The target is a two-component sensor histidine kinase from a Bacteroidota bacterium: MKCKTFLKNYGTAISIFLSVSLTIFGWYKTNQLNLERERTNYLLNVKNEYIANAFRDISFFSTLMNHNRLSKEDLIKLDRALKNIQLYGSKEEVKLARELIENLGKPGVQFDPLLNTIRDNLRLEFNLEKIEGNTYWFMDTTYFPRTKPID

The starting design is a 79-residue minibinder: LEELEREVERAGARTAYIVQNNGSVEDARDALQVAEDLEDQAREEGAGGKPEDMEAYNVSLVNALMAIVDLEMHIEANS

Structure prediction before any mutation:
Amino acid sequence: MKCKTFLKNYGTAISIFLSVSLTIFGWYKTNQLNLERERTNYLLNVKNEYIANAFRDISFFSTLMNHNRLSKEDLIKLDRALKNIQLYGSKEEVKLARELIENLGKPGVQFDPLLNTIRDNLRLEFNLEKIEGNTYWFMDTTYFPRTKPID
Amino acid sequence: LEELEREVERAGARTAYIVQNNGSVEDARDALQVAEDLEDQAREEGAGGKPEDMEAYNVSLVNALMAIVDLEMHIEANS
């Protein structure tokens, strides 16, 4: 009687303790998984933001260059954009960025290989359809009007 | 324009020499003044230049600006 009651009481206490411990452990593991997912989403958003900003800044630089309106500050912005490609870009994007730098002071430098590759990779990451053609057709002459009318 | 392109090329070579050989801050400041003068010249001549020459003026401006940035970074690192 006394031995059976002892085992019955301690068996019940052990069962409750195990249940509570498993519940706490489950909450802990769920919290860890949620934190890891939140961190991964944050890092992806940071990457995409910096790459999209680099695309914009490189495209704007090409516009200023073509209109003889570059400043030292514009070169610094380009350098920052290219560093973001080195940090977050694919191997191909980094290679094209290096080729752009190497050809920057030469006639006929082409921005399209890098810009098209960045655009295509970002659109693929967002599950968007591939766009054909060069991105420099987004250049907006309304920001840099000619000083003389063509007519 | 041909003279501007020649002077910009010489300024670029001078800049590369100073940076690669850890040249003095004084030499870098002298080269910087030349590059800044070439920047102003490229802008002024480009503004009045022929349309067929605009790419050459744009390239000259880019090369002058690259020399300026390289020299300023060299001076900052060695001051």

The site has two parts. One runs from target M65 to L75, with helical residues on either side of the N68–S71 loop, and the other is the target's L104–G108 loop. Binder helix 3 lies across both, mixing nonpolar packing with hydrogen bonds to the target backbone, while binder R43 reaches in from helix 2.

All structures and outcomes here are computed, and none has been confirmed by experiment. Each candidate is made from the best design so far, called the working design, and compared with it.

## Candidate 1

Is binding predicted to be tighter or looser after Y57F+N63D? Much looser.

Both positions are on helix 3. Binder Y57 only grazes target N68, whereas binder N63 rests against target G105 and hydrogen-bonds to its backbone. The candidate has no reliable bound arrangement. Aspartate lacks asparagine's amide donor and could be repelled by a backbone carbonyl, which makes N63D the likelier cause, though neither replacement is tested alone.

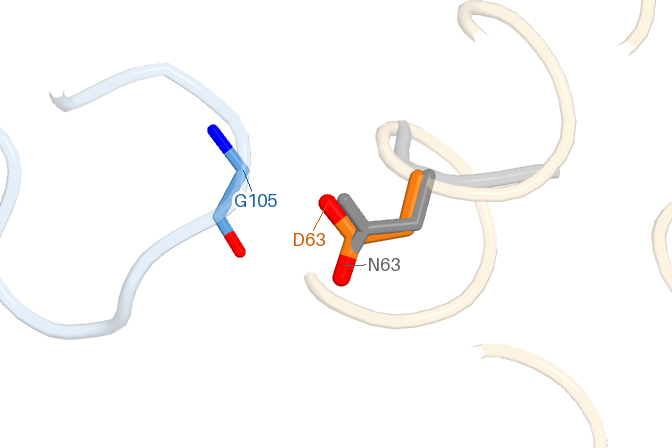
N63D near target G105, with the candidate laid onto the earlier pose, the old side chain in gray, the new one in orange and the target in blue. The close-ups each come from a single predicted structure, whose polar contacts are dashed; only those that persist from model to model count as bonds in the text.

## Candidate 2

Is A42K+R43A predicted to give the better binder? No, a far worse one.

On helix 2, binder A42 sits at the edge of target N68, and binder R43 hydrogen-bonds to the backbone of target L70. An alanine side chain cannot make that bond, and lysine adds bulk and charge beside the same loop. Either could explain why the candidate cannot be placed with confidence.

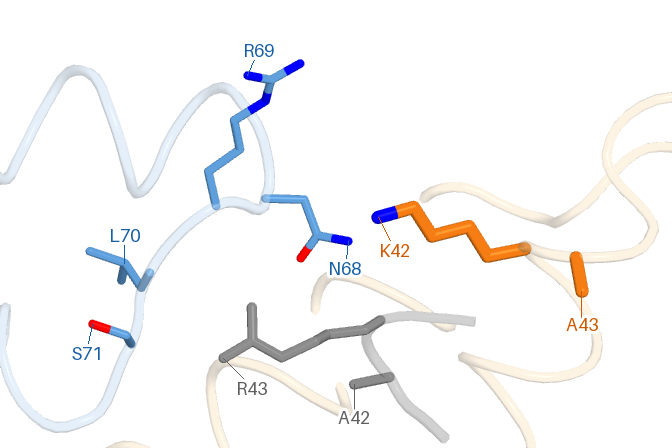
A42K+R43A laid onto the earlier pose, beside target N68, R69, L70 and S71.

## Candidate 3

Would M54R+V62F bind more weakly than the working design, or more strongly? More strongly, by prediction.

In the middle of helix 3, binder V62 touches target M65 and L104. Phenylalanine keeps those partners and also reaches target F61, L70, L75 and G105. The ring appears to fill a largely hydrophobic hollow between the two parts of the site, which valine is too short to span. Binder position 54 merely trades a faint contact with target N68 for one with N66, so V62F probably matters more. Both replacements enter the working design.

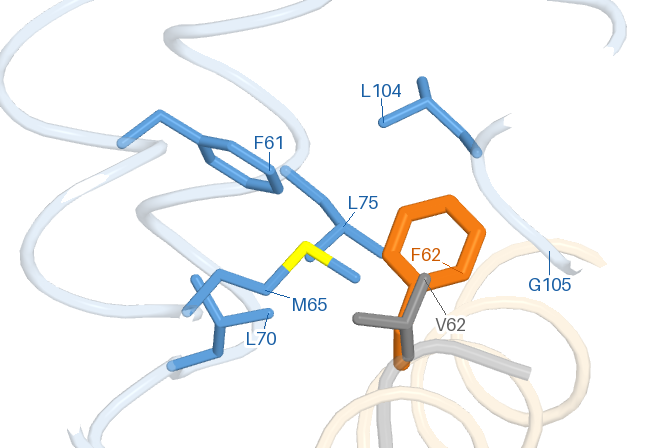
V62F among target F61, M65, L70, L75, L104 and G105.

## Candidate 4

Is A42I+L61F likely to gain or lose affinity? It is predicted to lose a great deal.

Binder A42 on helix 2 and L61 on helix 3 both face target N68, with the leucine making the firmer contact. Once both are enlarged, no convincing complex emerges. A branched side chain and a rigid ring may leave too little room for the target loop.

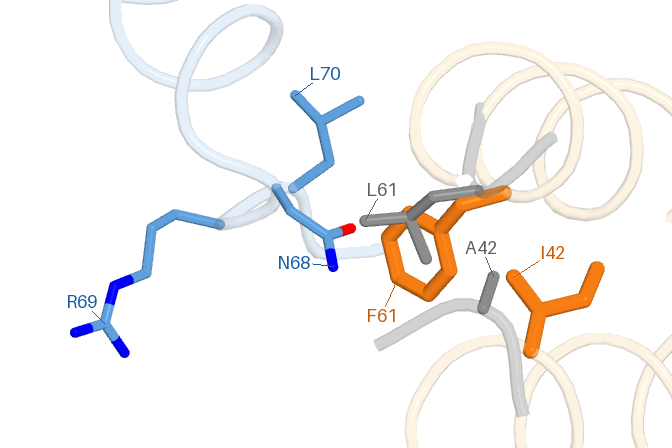
A42I+L61F beside target N68, R69 and L70.

## Candidate 5

Is binding lost with F62L+L65F? Yes, predicted binding falls steeply.

Binder F62 occupies the central hollow, and binder L65, a helical turn along, lies against target L70, S71, K72 and L75. Swapping them leaves the binder's placement uncertain. Since the smaller valine at 62 supports a complex in the starting design, shrinkage alone seems an incomplete explanation, and the ring at 65 may fit poorly.

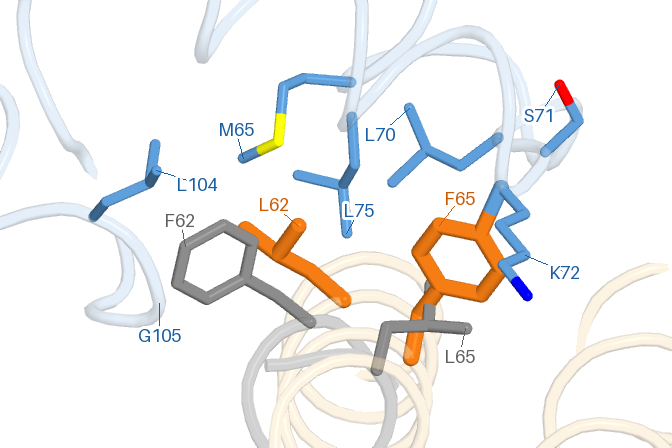
F62L+L65F with target M65, L70, S71, K72, L75, L104 and G105.

## Candidate 6

Should we expect tighter or looser binding after M66L+V69H? Far looser, as modelled.

Farther along helix 3, binder M66 meets target L75 and binder V69 leans on target K72. The candidate yields no trustworthy complex to compare. Leucine preserves the nonpolar character at 66, so suspicion falls more on histidine, whose larger, polar ring may sit badly against the lysine's hydrocarbon stem.

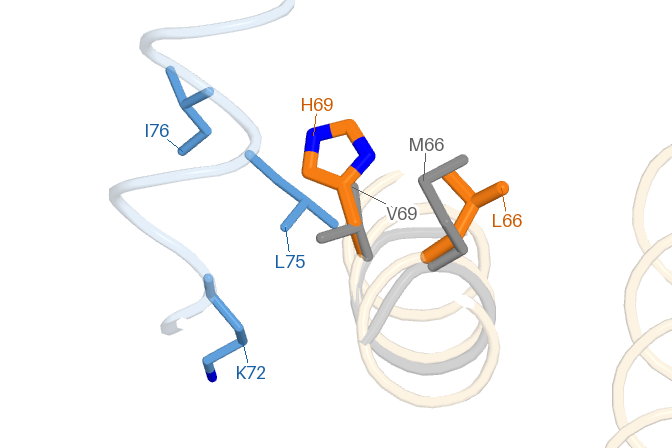
M66L+V69H near target K72, L75 and I76.

## Candidate 7

Does E55W+Y57N make the better binder here? No, it is predicted to be much worse.

Early in helix 3, binder E55 lies against target P107 and hydrogen-bonds to the backbone of G108, while binder Y57 hardly engages target N68. Tryptophan cannot accept a hydrogen bond as a carboxylate does, and asparagine tends to weaken helices. Either may contribute to the lack of a well-defined complex.

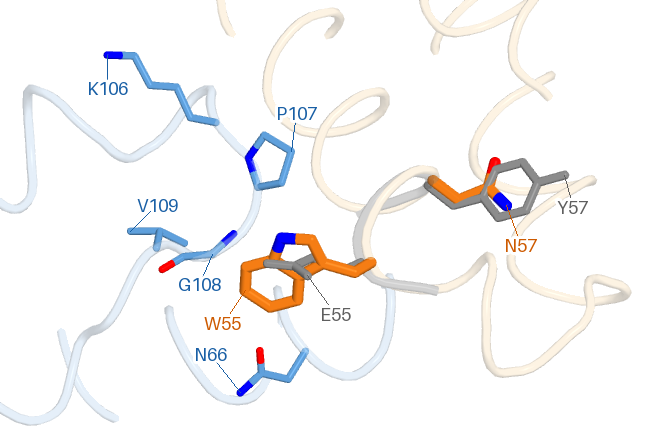
E55W+Y57N laid onto the earlier pose, with target N66, K106, P107, G108 and V109.

## Candidate 8

Would G49A weaken binding or strengthen it? The prediction is that it strengthens it.

Position 49 lies in a binder loop, where neither glycine nor alanine keeps a consistent contact with the target, so contacts do not explain the gain. Alanine allows fewer backbone conformations and might steady the loop leading into helix 3. G49A is carried forward.

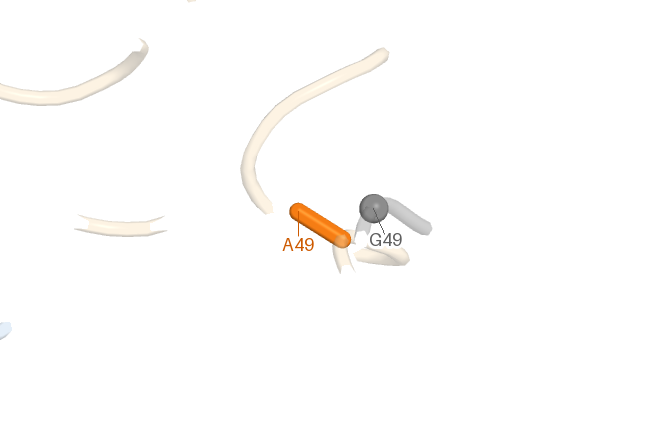
G49A with the old binder laid onto the new pose and no target residue near enough to draw.

## Candidate 9

Does N58Q+F62V stand to gain or lose affinity? It is expected to lose.

On helix 3, binder N58 nestles against target M65, N66 and N68 and hydrogen-bonds to the backbone of each. The longer glutamine still touches target M65 and N66 but bonds only to N66. Valine at binder 62 retreats to target M65 and L104. Elsewhere, target L75 loses contact with binder L65 and gains it with binder V69. The complex persists, and the decline plausibly reflects both thinner hydrogen bonding and an emptier hollow.

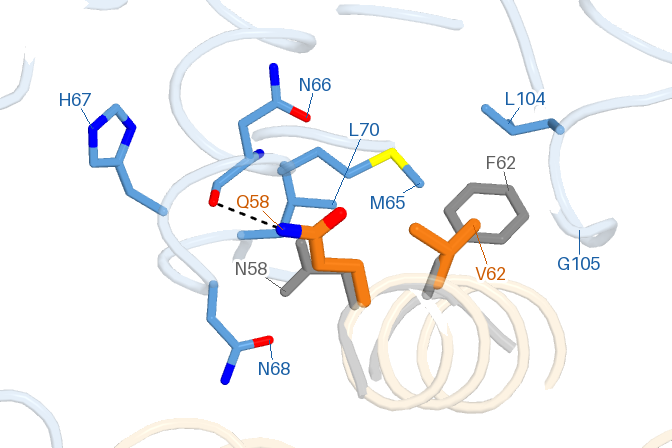
N58Q+F62V with target M65, N66, H67, N68, L70, L104 and G105.

## Candidate 10

Does R43K+E55V cost any binding? Yes, the computed loss is large.

Binder R43 on helix 2 makes backbone hydrogen bonds with target N68 and L70, while binder E55 on helix 3 holds the other target loop at P107 and G108. The candidate finds no dependable position. Lysine keeps the charge but lacks arginine's broad array of donors, and valine's side chain cannot hydrogen-bond, so the hold on both loops may suffer.

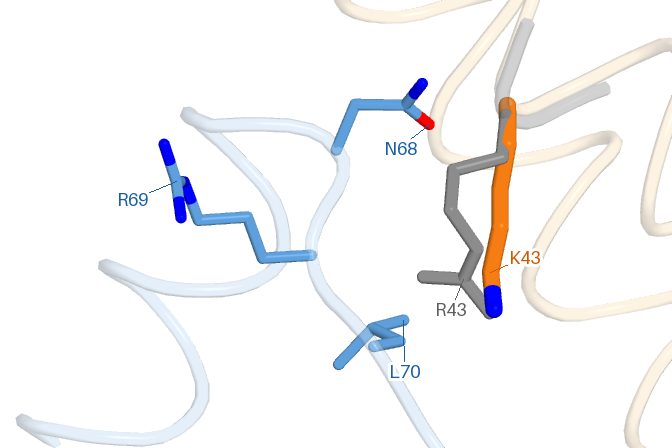
R43K beside target N68, R69 and L70.

## Candidate 11

Tighter or looser binding after V59W+E72W? Much looser, according to the prediction.

Binder V59 sits against target G105 and K106. Toward the far end of helix 3, binder E72 forms a salt bridge with target K72. With tryptophan at both positions, the binding mode is unresolved. The first ring may crowd the target loop, and the second removes a complementary charge, but their effects cannot be separated.

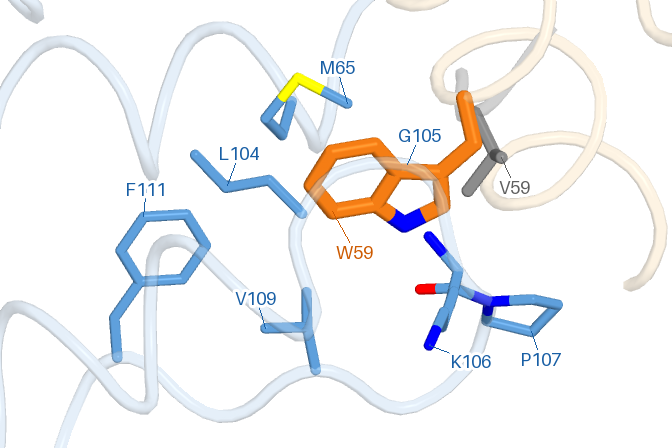
V59W with target M65, L104, G105, K106, P107, V109 and F111.

## Candidate 12

Is the V59I+M66D candidate predicted to be the better binder? No, it is predicted to be far worse.

On helix 3, isoleucine adds only a little bulk where binder V59 meets target G105 and K106. Aspartate is the sharper change, putting a short, charged group where binder M66 covers target L75. No credible complex results, perhaps because a carboxylate is costly to strip of water beside a leucine.

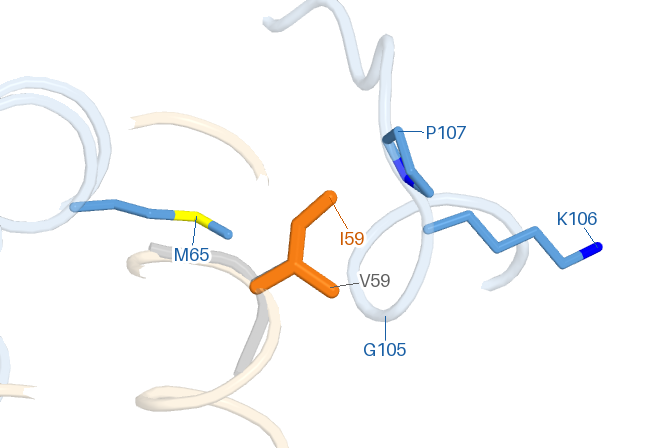
V59I laid onto the earlier pose, near target M65, G105, K106 and P107.

## Candidate 13

Is affinity likely to rise or fall with A42T+L61A? It is predicted to fall sharply.

Threonine at binder 42 keeps the backbone hydrogen bond that A42 now makes with target N68, and binder R43 even gains a bond to that residue's backbone. On helix 3, however, alanine only brushes target N68, which binder L61 supports closely. That lost packing is the most visible explanation, and it suggests that a polar target residue can still need a nonpolar neighbor.

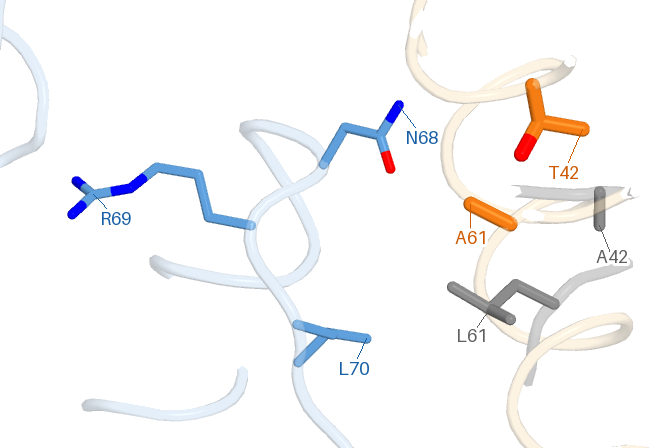
A42T+L61A next to target N68, R69 and L70.

## Candidate 14

Is binding lost with V59N+M66R? No, predicted binding improves.

On helix 3, asparagine at binder 59 keeps valine's contacts with target G105 and K106 and adds a hydrogen bond to the K106 backbone. A small amide suits a loop with accessible peptide groups. Arginine at binder 66 gives up most of methionine's contact with target L75, so that packing seems dispensable here. Unlike aspartate, arginine may be long enough to carry its charge out to water. The new bond is a plausible source of the gain, but the replacements are tested together, and both join the working design.

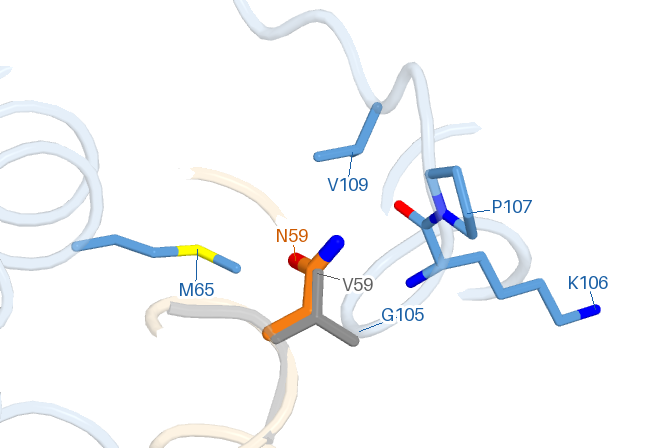
V59N with target M65, G105, K106, P107 and V109.

## Candidate 15

Would N58M+F62T bind more weakly or more strongly? Far more weakly, as computed.

Methionine cannot reproduce the side-chain hydrogen bonding of binder N58 along target M65, N66 and N68. Threonine is small and partly polar, a poor match for the hydrophobic target residues around binder F62. The candidate has no settled placement, probably because two central features of helix 3 are disturbed at once.

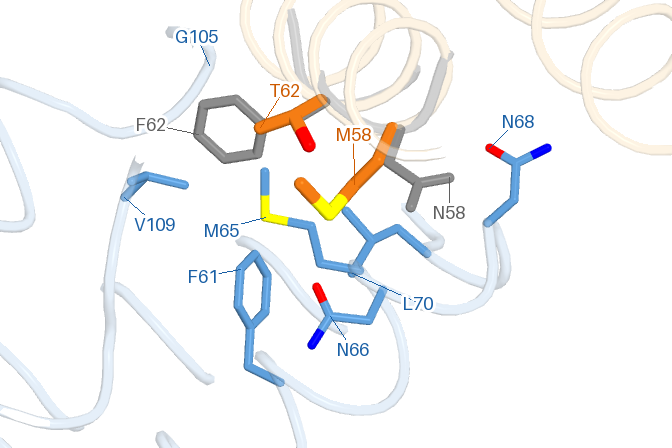
N58M+F62T laid onto the earlier pose, with target F61, M65, N66, N68, L70, G105 and V109.

## Candidate 16

Does V69D tighten or loosen predicted binding? It loosens it greatly.

Binder V69 on helix 3 rests on target K72, so aspartate might seem to offer a salt bridge. Instead, no reliable complex is found, and this replacement alone is responsible. Valine probably covers the lysine's nonpolar stem, where a carboxylate would be poorly accommodated, and aspartate is also a weak helix former. The result for the candidate carrying V69H fits this reading.

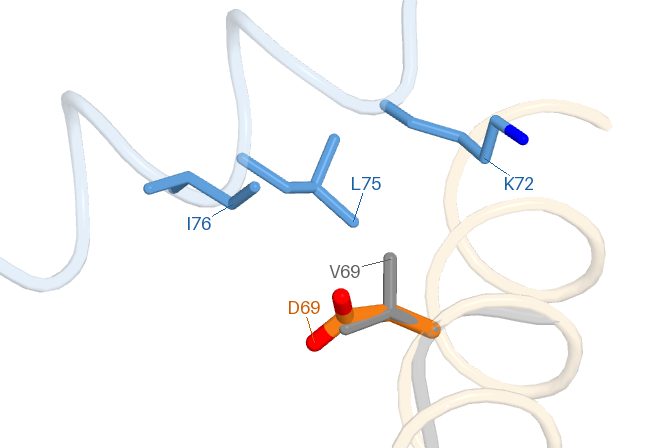
V69D laid onto the earlier pose, near target K72, L75 and I76.

## The resulting design

The best design overall is candidate 14, which carries G49A+M54R+V59N+V62F+M66R. It is predicted to bind far better than the starting design, with a confidently modelled interface.

Its sequence is: LEELEREVERAGARTAYIVQNNGSVEDARDALQVAEDLEDQAREEGAGAKPEDREAYNNSLFNALRAIVDLEMHIEANS

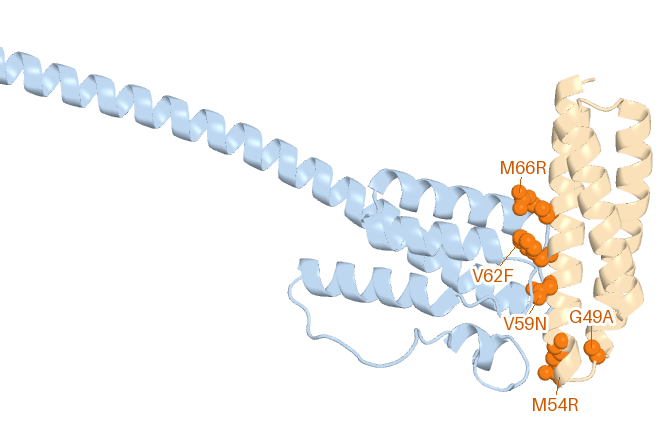
The whole final complex, with the target in pale blue, the binder in pale orange and the side chains that differ from the start as orange spheres.

The predictions favor a hydrophobic center on binder helix 3. An aromatic F62 spans the hollow lined by target F61, M65, L70, L75 and L104. Aliphatic side chains surround it, with binder L61 against target N68, binder L65 along target L70–K72 and L75, and binder V69 against target K72.

Around that center, they favor polar side chains that bond to the target backbone. Binder R43 and N58 serve the target's M65–L70 stretch, while binder E55, N59 and N63 serve its G105–G108 segment. Binder E72 supplies a negative charge for target K72. Away from the interface, alanine is preferred to glycine at binder 49.

The predictions argue against aspartate at binder 69. More tentatively, because the evidence comes from paired replacements, they disfavor aspartate at binder 63 or 66, large rings at 55, 59, 61, 65 or 72, smaller side chains at 61 or 62, and even close substitutes for R43 and N58.